# Shaping a nanobody against a bacterial Hpt domain

The starting design is a 114-residue nanobody that sits against the helices of an Hpt domain-containing protein from a Bacteroidales bacterium.

Target sequence: MNRKFKYVKLSYLKELSEESNDFIAEMINIFIRQVPVYITNMNKYLKDRNYEALNREAHTAKSSAMVFNMEETAEILKEIELTANDNNRNSISALISKAGNELNLACRELTDYLSEITNS

Starting nanobody: QVQLQESGGGLVQAGGSLRLSCAASGSIHPFFLMGWYRQAPGKQREFVAISFLGSTYYAGSVKGRFTISRDNAKNTVYLQMNSLEPEDTAVYYCNVFDDGVHYWGQGTQVTVSA

Predicted starting complex, target first:
């Protein structure tokens, strides 16, 4: 089922890249490859109670999301980054799942866009 | 607040090399996106090089001559500039994008004489 495109906006990325399709495609491909890594690492670090690494991973994922203007997802990642500890592990696990779902939906939107700029 | 300080600019003859540094203060986490832009007299600022998630991307005019690198422990980005040409003369600016915010340095002058 198609949803309206609401997770990703490309205006910032287009500005940063000076509208170069090669630059834009490179950045999108990096993001798509990294999203599964963010999700896997955040879950692993939470399981291992490694909150320093979890905070760093959430921060990196948040910054990545902001390149694509994913403001709501970035707020979830910010909450993980700033609040994770031994007292809220179940709540943080749920936030990781929610952010991960939104990141995966963004990857779908970006994959569709790559098809447009490579098939022109 | 993040503040950026470029260094390493100067006067060099064509064919020479310079290494620019940009040190960031006010953060304990590695910066997500770090890069270099430049502005020559009478021209618009243009993209030079960017480092993003362990990958790098270069403007065509500098590819193969310039190398961007970073030291995340020091929050510092470098630009190694080899085989410099007079057309590389410009003020070079460091750029960092992190947490939705752009940070720009004050610039360092690079002058390449024939």

Numbering runs sequentially along each chain rather than by an antibody scheme. Every structure here is predicted, and every binding verdict is computed from those models rather than measured.

The nanobody's CDR1 lies against the target's R56, H59, T60, S63, S64 and V67, while CDR2 covers target F23, M27, I30 and Q34. CDR3 reaches target Y12, K62, M66 and V67. Framework residues Y37 and F47 hydrogen-bond to the target at L16 and E18.

Each step changes the template, meaning the best design so far, and is compared with it.

## Step 1: L33K

Problem: The binder's L33, in CDR1, only grazes target L16 and M27. How does lysine fare there?

Solution: Predicted binding is far weaker, and the template stays. No reliable docked arrangement emerges, perhaps because a charge is costly beside these nonpolar side chains.

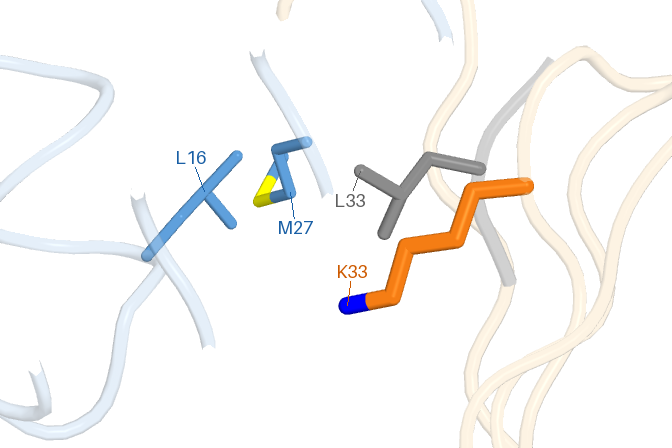
L33K near target L16 and M27, with the old side chain gray, the new one orange and target residues blue. Here and below, any dashes link polar atoms that lie close in one sampled model; the description keeps to bonds found in a majority of the models.

## Step 2: F52L

Problem: In CDR2, F52 rests on target M27 and I30. What happens with leucine?

Solution: Predicted binding is about the same, so F52 stays. Leucine reaches both residues too, suggesting that this hydrophobic patch does not require a ring.

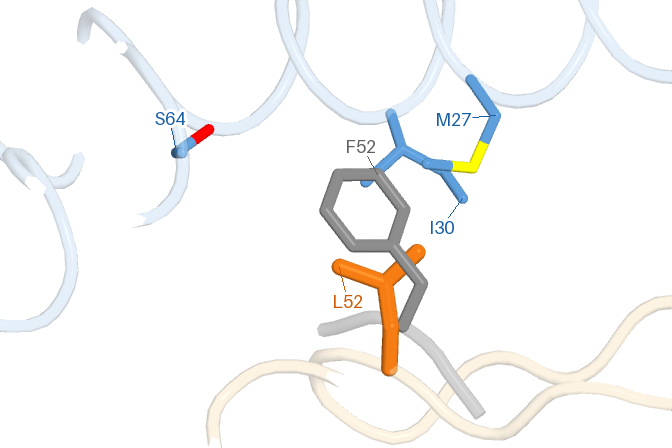
F52L beside target M27, I30 and S64.

## Step 3: F32L, F52K, Y57E

Problem: The binder's F32 covers target T60, S63, S64 and V67, F52 meets M27 and I30, and Y57 meets F23. What if they become leucine, lysine and glutamate?

Solution: The variant is predicted to bind far worse and is dropped. Its placement on the target is uncertain. Two new charges facing a greasy surface could be responsible, though no single change can be blamed.

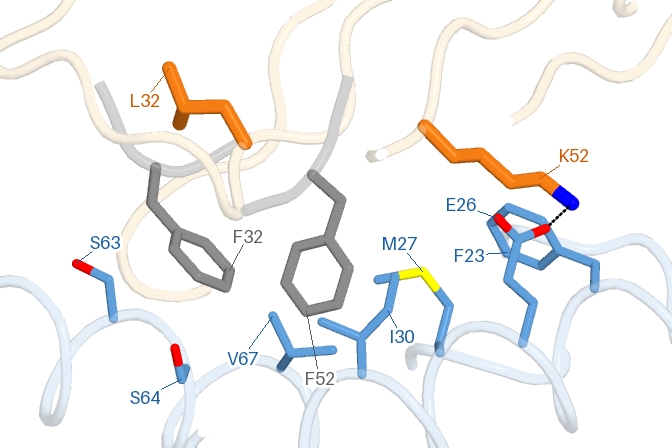
F32L and F52K among target F23, M27, I30, S63, S64 and V67.

## Step 4: S55N

Problem: CDR2's S55 leans on target I30. Does asparagine make a difference?

Solution: The prediction hardly moves, and serine remains. Asparagine keeps the I30 contact, but its amide finds no new partner.

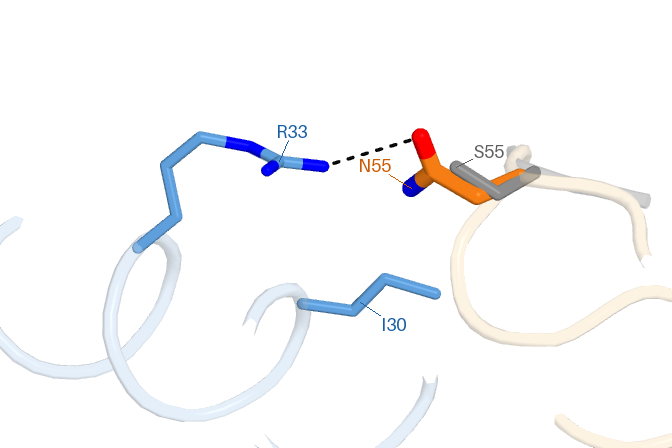
S55N near target I30 and R33.

## Step 5: L53G

Problem: The binder's L53 lies against target I30 and Q34. What follows from removing its side chain?

Solution: Predicted binding holds level, leaving the template as it is. Glycine loses the packing, but its backbone hydrogen-bonds to target Q34, which may compensate.

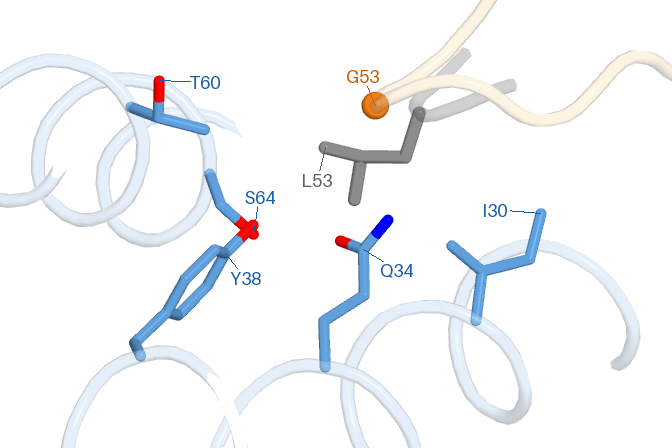
L53G with target I30, Q34, Y38, T60 and S64.

## Step 6: F32T, F52N, F97L

Problem: The binder's F32 covers target T60, S63, S64 and V67, F52 meets M27 and I30, and F97 touches Y12, M66 and V67. How do three smaller residues compare?

Solution: They bring a large predicted loss and are discarded. The model cannot place the binder with confidence. Removing three rings at once probably strips away too much packing.

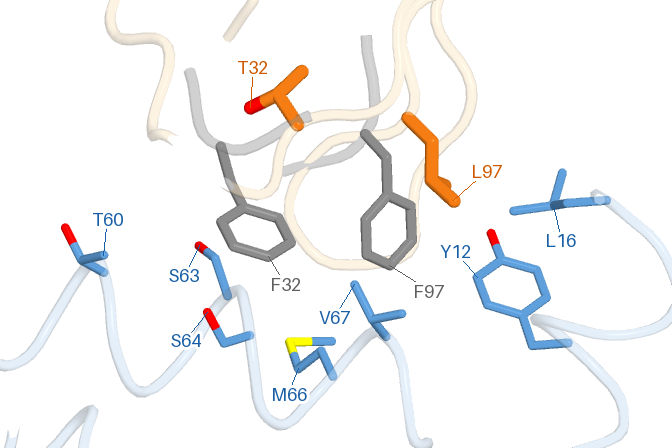
F97L and F32T near target Y12, L16, S63, S64, M66 and V67.

## Step 7: D98S

Problem: In CDR3, D98 just brushes target H59 and S63. What does serine do?

Solution: There is no clear predicted difference, so D98 stays. Serine makes no lasting contact, and the aspartate seems to contribute little in this template.

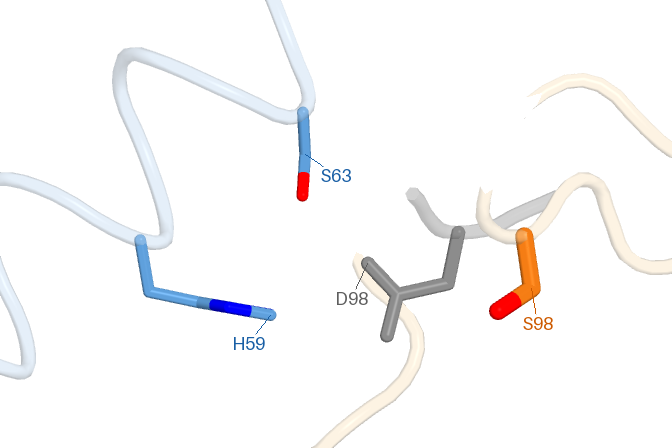
D98S beside target H59 and S63.

## Step 8: F32Y, F52P, Y57I

Problem: The binder's F32 sits on target T60, S63, S64 and V67, F52 on M27 and I30, and Y57 on F23. What about tyrosine, proline and isoleucine?

Solution: This design is predicted to bind better and becomes the template. Y32 keeps the ring's packing and adds hydrogen bonds to target Q34 and S64. P52 touches M27, while I57 spreads across F23, E26, M27 and I30. The binder's D98 and D99 also settle against target H59. A compact proline may make room for the isoleucine, but the credit belongs to the set.

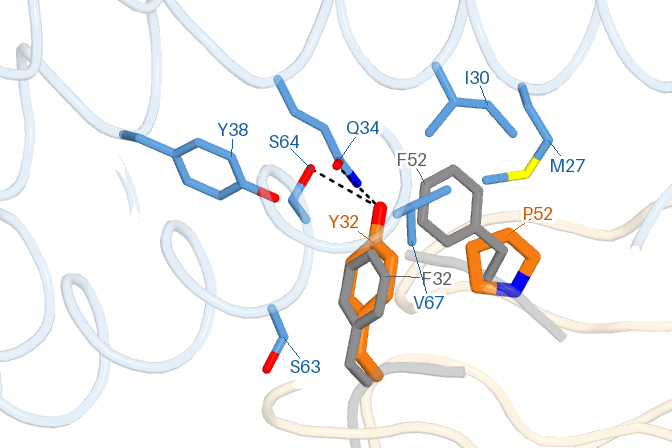
F32Y and F52P among target M27, I30, Q34, S63, S64 and V67.

## Step 9: L33G

Problem: The binder's L33 now lightly touches target L16, M27 and V67. How does glycine compare?

Solution: Predicted binding is weaker, and leucine stays. Glycine has no stable target contact, the binder's Y32 loses its bond to target Q34, and F97 shifts from target Y12 to L16. Leucine may be a nonpolar filler that holds its neighbours in position.

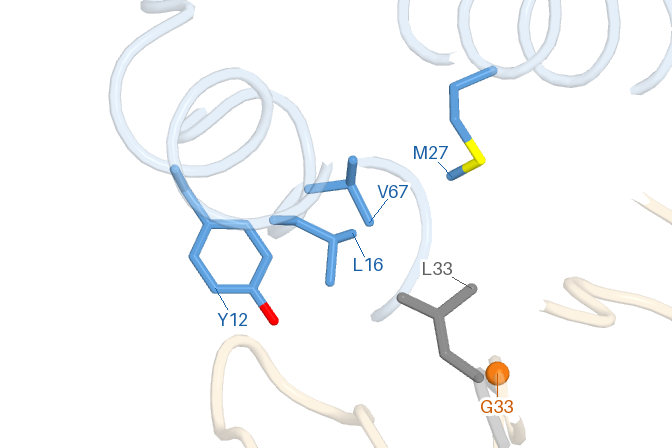
L33G near target Y12, L16, M27 and V67.

## Step 10: S55D

Problem: The binder's S55 still contacts target I30. What does aspartate do here?

Solution: It gives a predicted gain and joins the template. D55 keeps the I30 contact, forms a salt bridge with target R33 and hydrogen-bonds to Q34. Since similarly sized asparagine made no difference in an earlier template, the negative charge is the likely cause.

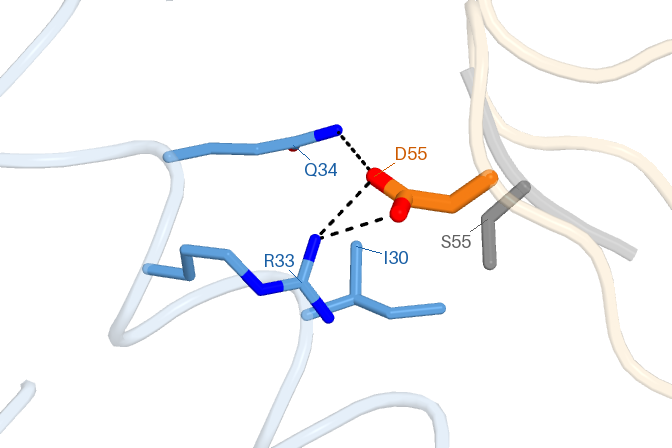
S55D with target I30, R33 and Q34.

## Step 11: P52Y

Problem: In this template, P52 rests on target M27 and I30. What if it becomes tyrosine?

Solution: The design is predicted to bind far worse, so proline stays. Tyrosine touches the same pair, but the binder's D98 loses target H59, and Y32 stops packing against Q34. The starting design accommodated a ring here, so the trouble may be its fit within the altered CDR2.

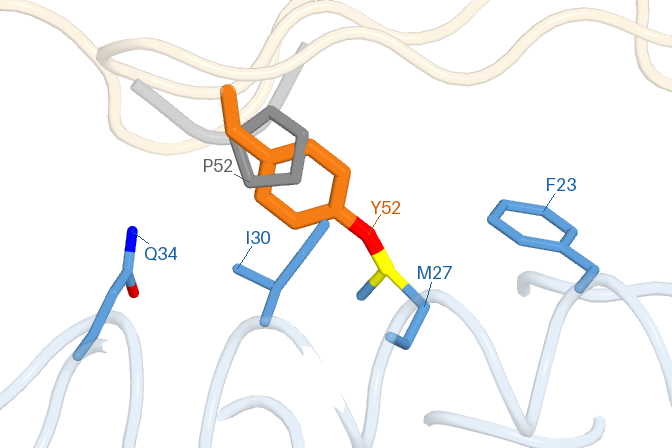
P52Y beside target F23, M27, I30 and Q34.

## Step 12: I57L, F97Y, D98N

Problem: The binder's I57 spans target F23, E26, M27 and I30, F97 meets Y12, M66 and V67, and D98 now hydrogen-bonds to H59 and S63. How do three close relatives fare?

Solution: The result is a predicted loss, and none is kept. L57 misses target F23, and N98 only skims H59. Y97 adds a hydrogen bond to the backbone of target M66, apparently too little to offset the losses, whose separate effects are unknown.

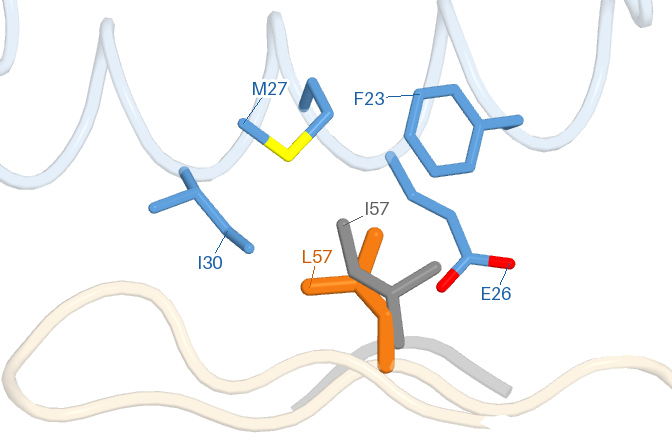
I57L against target F23, E26, M27 and I30.

## Step 13: D99E

Problem: The binder's D99 forms a salt bridge with target K62, touches H59 and bonds to S63 through its backbone. Does a longer acid matter?

Solution: Predicted binding is essentially unchanged, and D99 remains. Glutamate preserves the salt bridge, which may be what counts. Both it and the neighbouring D98 lose target H59 and S63, while nonpolar packing grows elsewhere.

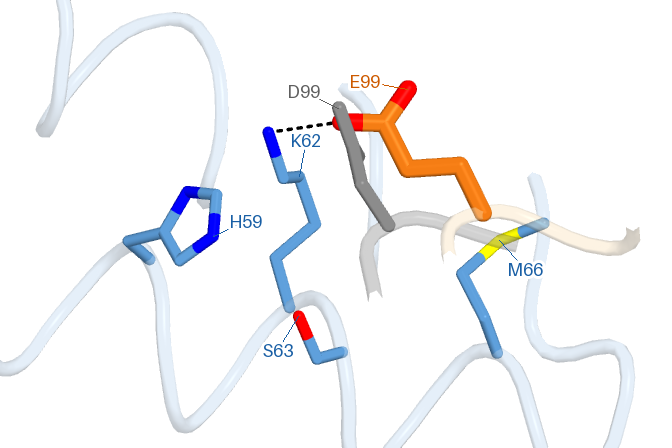
D99E near target H59, K62, S63 and M66.

## Step 14: Y32F, L33I, F97Y

Problem: The binder's Y32 hydrogen-bonds to target Q34 and S64, L33 grazes L16, M27 and V67, and F97 meets Y12, M66 and V67. What if one hydroxyl goes, another appears and leucine becomes isoleucine?

Solution: The prediction comes out about even, so the template stands. F32 still packs but lacks the hydrogen bonds, and I33 makes only slight contact. Y97 bonds to the target backbone at S63 and V67, so gains and losses may cancel.

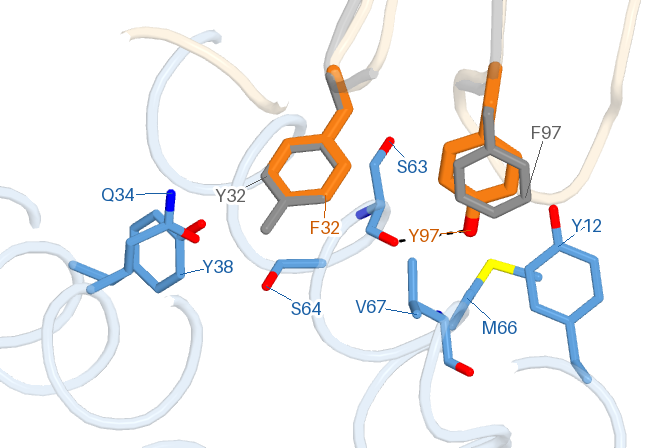
Y32F and F97Y among target Y12, Q34, S63, S64, M66 and V67.

## Step 15: I28K

Problem: CDR1's I28 has no consistent contact with the target. What does lysine do there?

Solution: Predicted binding is much as before, and isoleucine stays. Lysine also remains clear of the target, which probably explains why its charge is tolerated.

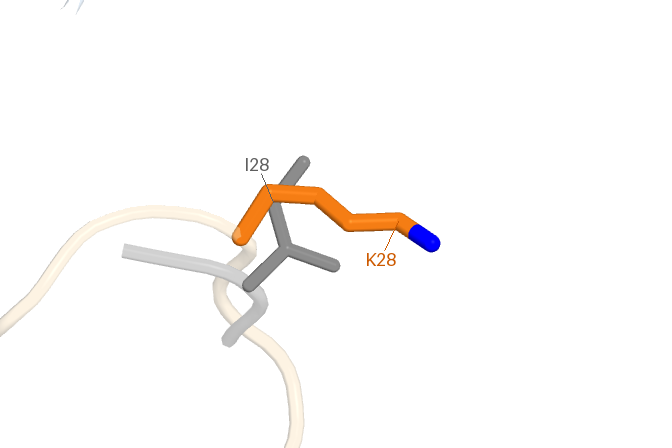
I28K, with no target residue close enough to be drawn.

## Step 16: H102T

Problem: In CDR3, H102 both packs against and hydrogen-bonds to target Y12. How does threonine compare?

Solution: Predicted binding is stronger, and the change enters the template. T102 keeps only the hydrogen bond, while the binder's L33 now packs against target V67 and I50 against L16. The smaller side chain may let these nonpolar surfaces close together.

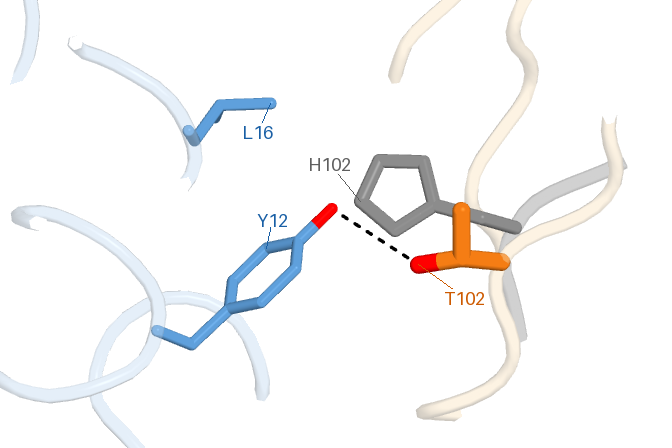
H102T beside target Y12 and L16.

## Step 17: F97I

Problem: The binder's F97 lies across target Y12, M66 and V67. What happens with isoleucine?

Solution: It is predicted to bind worse and is not kept. I97 touches target Y12 and L16 but misses M66 and V67, and the new packing by the binder's L33 and I50 disappears. A ring seems necessary to span this patch.

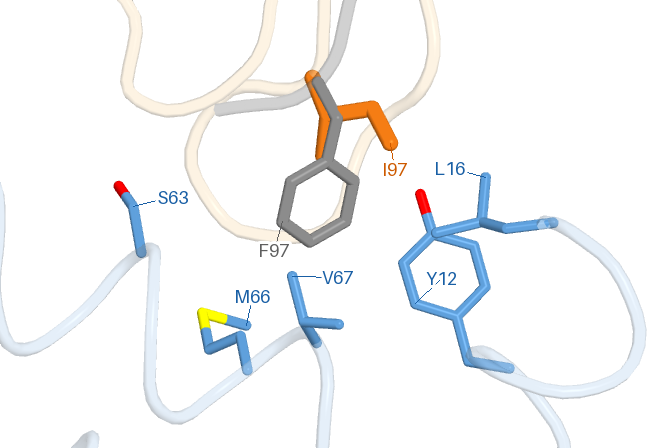
F97I with target Y12, L16, S63, M66 and V67.

## Step 18: H29A, P52F, I57Y

Problem: The binder's H29 rests on target R56 and H59, P52 on M27 and I30, and I57 on F23, E26, M27 and I30. What if H29 shrinks and the two starting rings return?

Solution: A large predicted loss follows, and the template stays. A29 barely reaches target H59, F52 extends to V67 and F68, and Y57 moves off M27 and I30 toward D22. The binder's Y32 loses its bonds to target Q34 and S64. Crowding in CDR2 would echo P52Y, though H29A may also contribute.

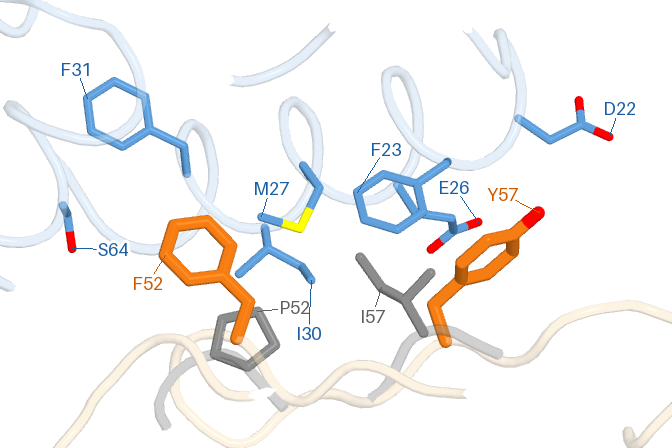
P52F and I57Y among target D22, F23, E26, M27, I30 and F31.

## What this target wants

The best design comes from step 16 and carries F32Y, F52P, S55D, Y57I and H102T. It is predicted to bind far better than the starting nanobody, with a confidently modelled interface.

Final nanobody: QVQLQESGGGLVQAGGSLRLSCAASGSIHPFYLMGWYRQAPGKQREFVAISPLGDTIYAGSVKGRFTISRDNAKNTVYLQMNSLEPEDTAVYYCNVFDDGVTYWGQGTQVTVSA

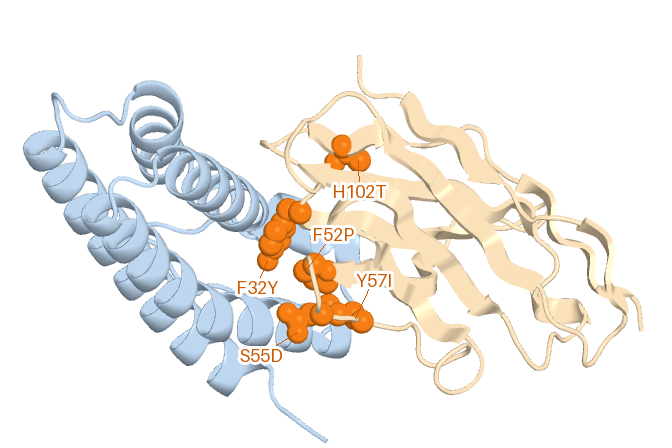
The final complex, with the target pale blue, the binder pale orange and side chains that differ from the start as orange spheres.

The predictions favor two aromatic anchors on the binder: position 32 over target S63, S64 and V67, and position 97 across Y12, M66 and V67. Between them, position 33 suits a medium-sized nonpolar residue. On the target's F23, M27 and I30 patch, the favored pairing is compact P52 with branched I57, introduced together with Y32.

Around this core, the models favor an acid at binder position 55 for target R33 and a small hydrogen-bonding residue at 102 for target Y12. An acid at 99 pairs with target K62, and either length serves. The binder's H29, Y37 and F47 retain their starting contacts, while positions 28 and 53 tolerated the changes tried.

The predictions argue against lysine or glycine at 33, losing the ring at 97, and putting a large ring back at 52 once CDR2 is reshaped. Charges facing the hydrophobic patch also look unfavorable, although they were tried only in combination.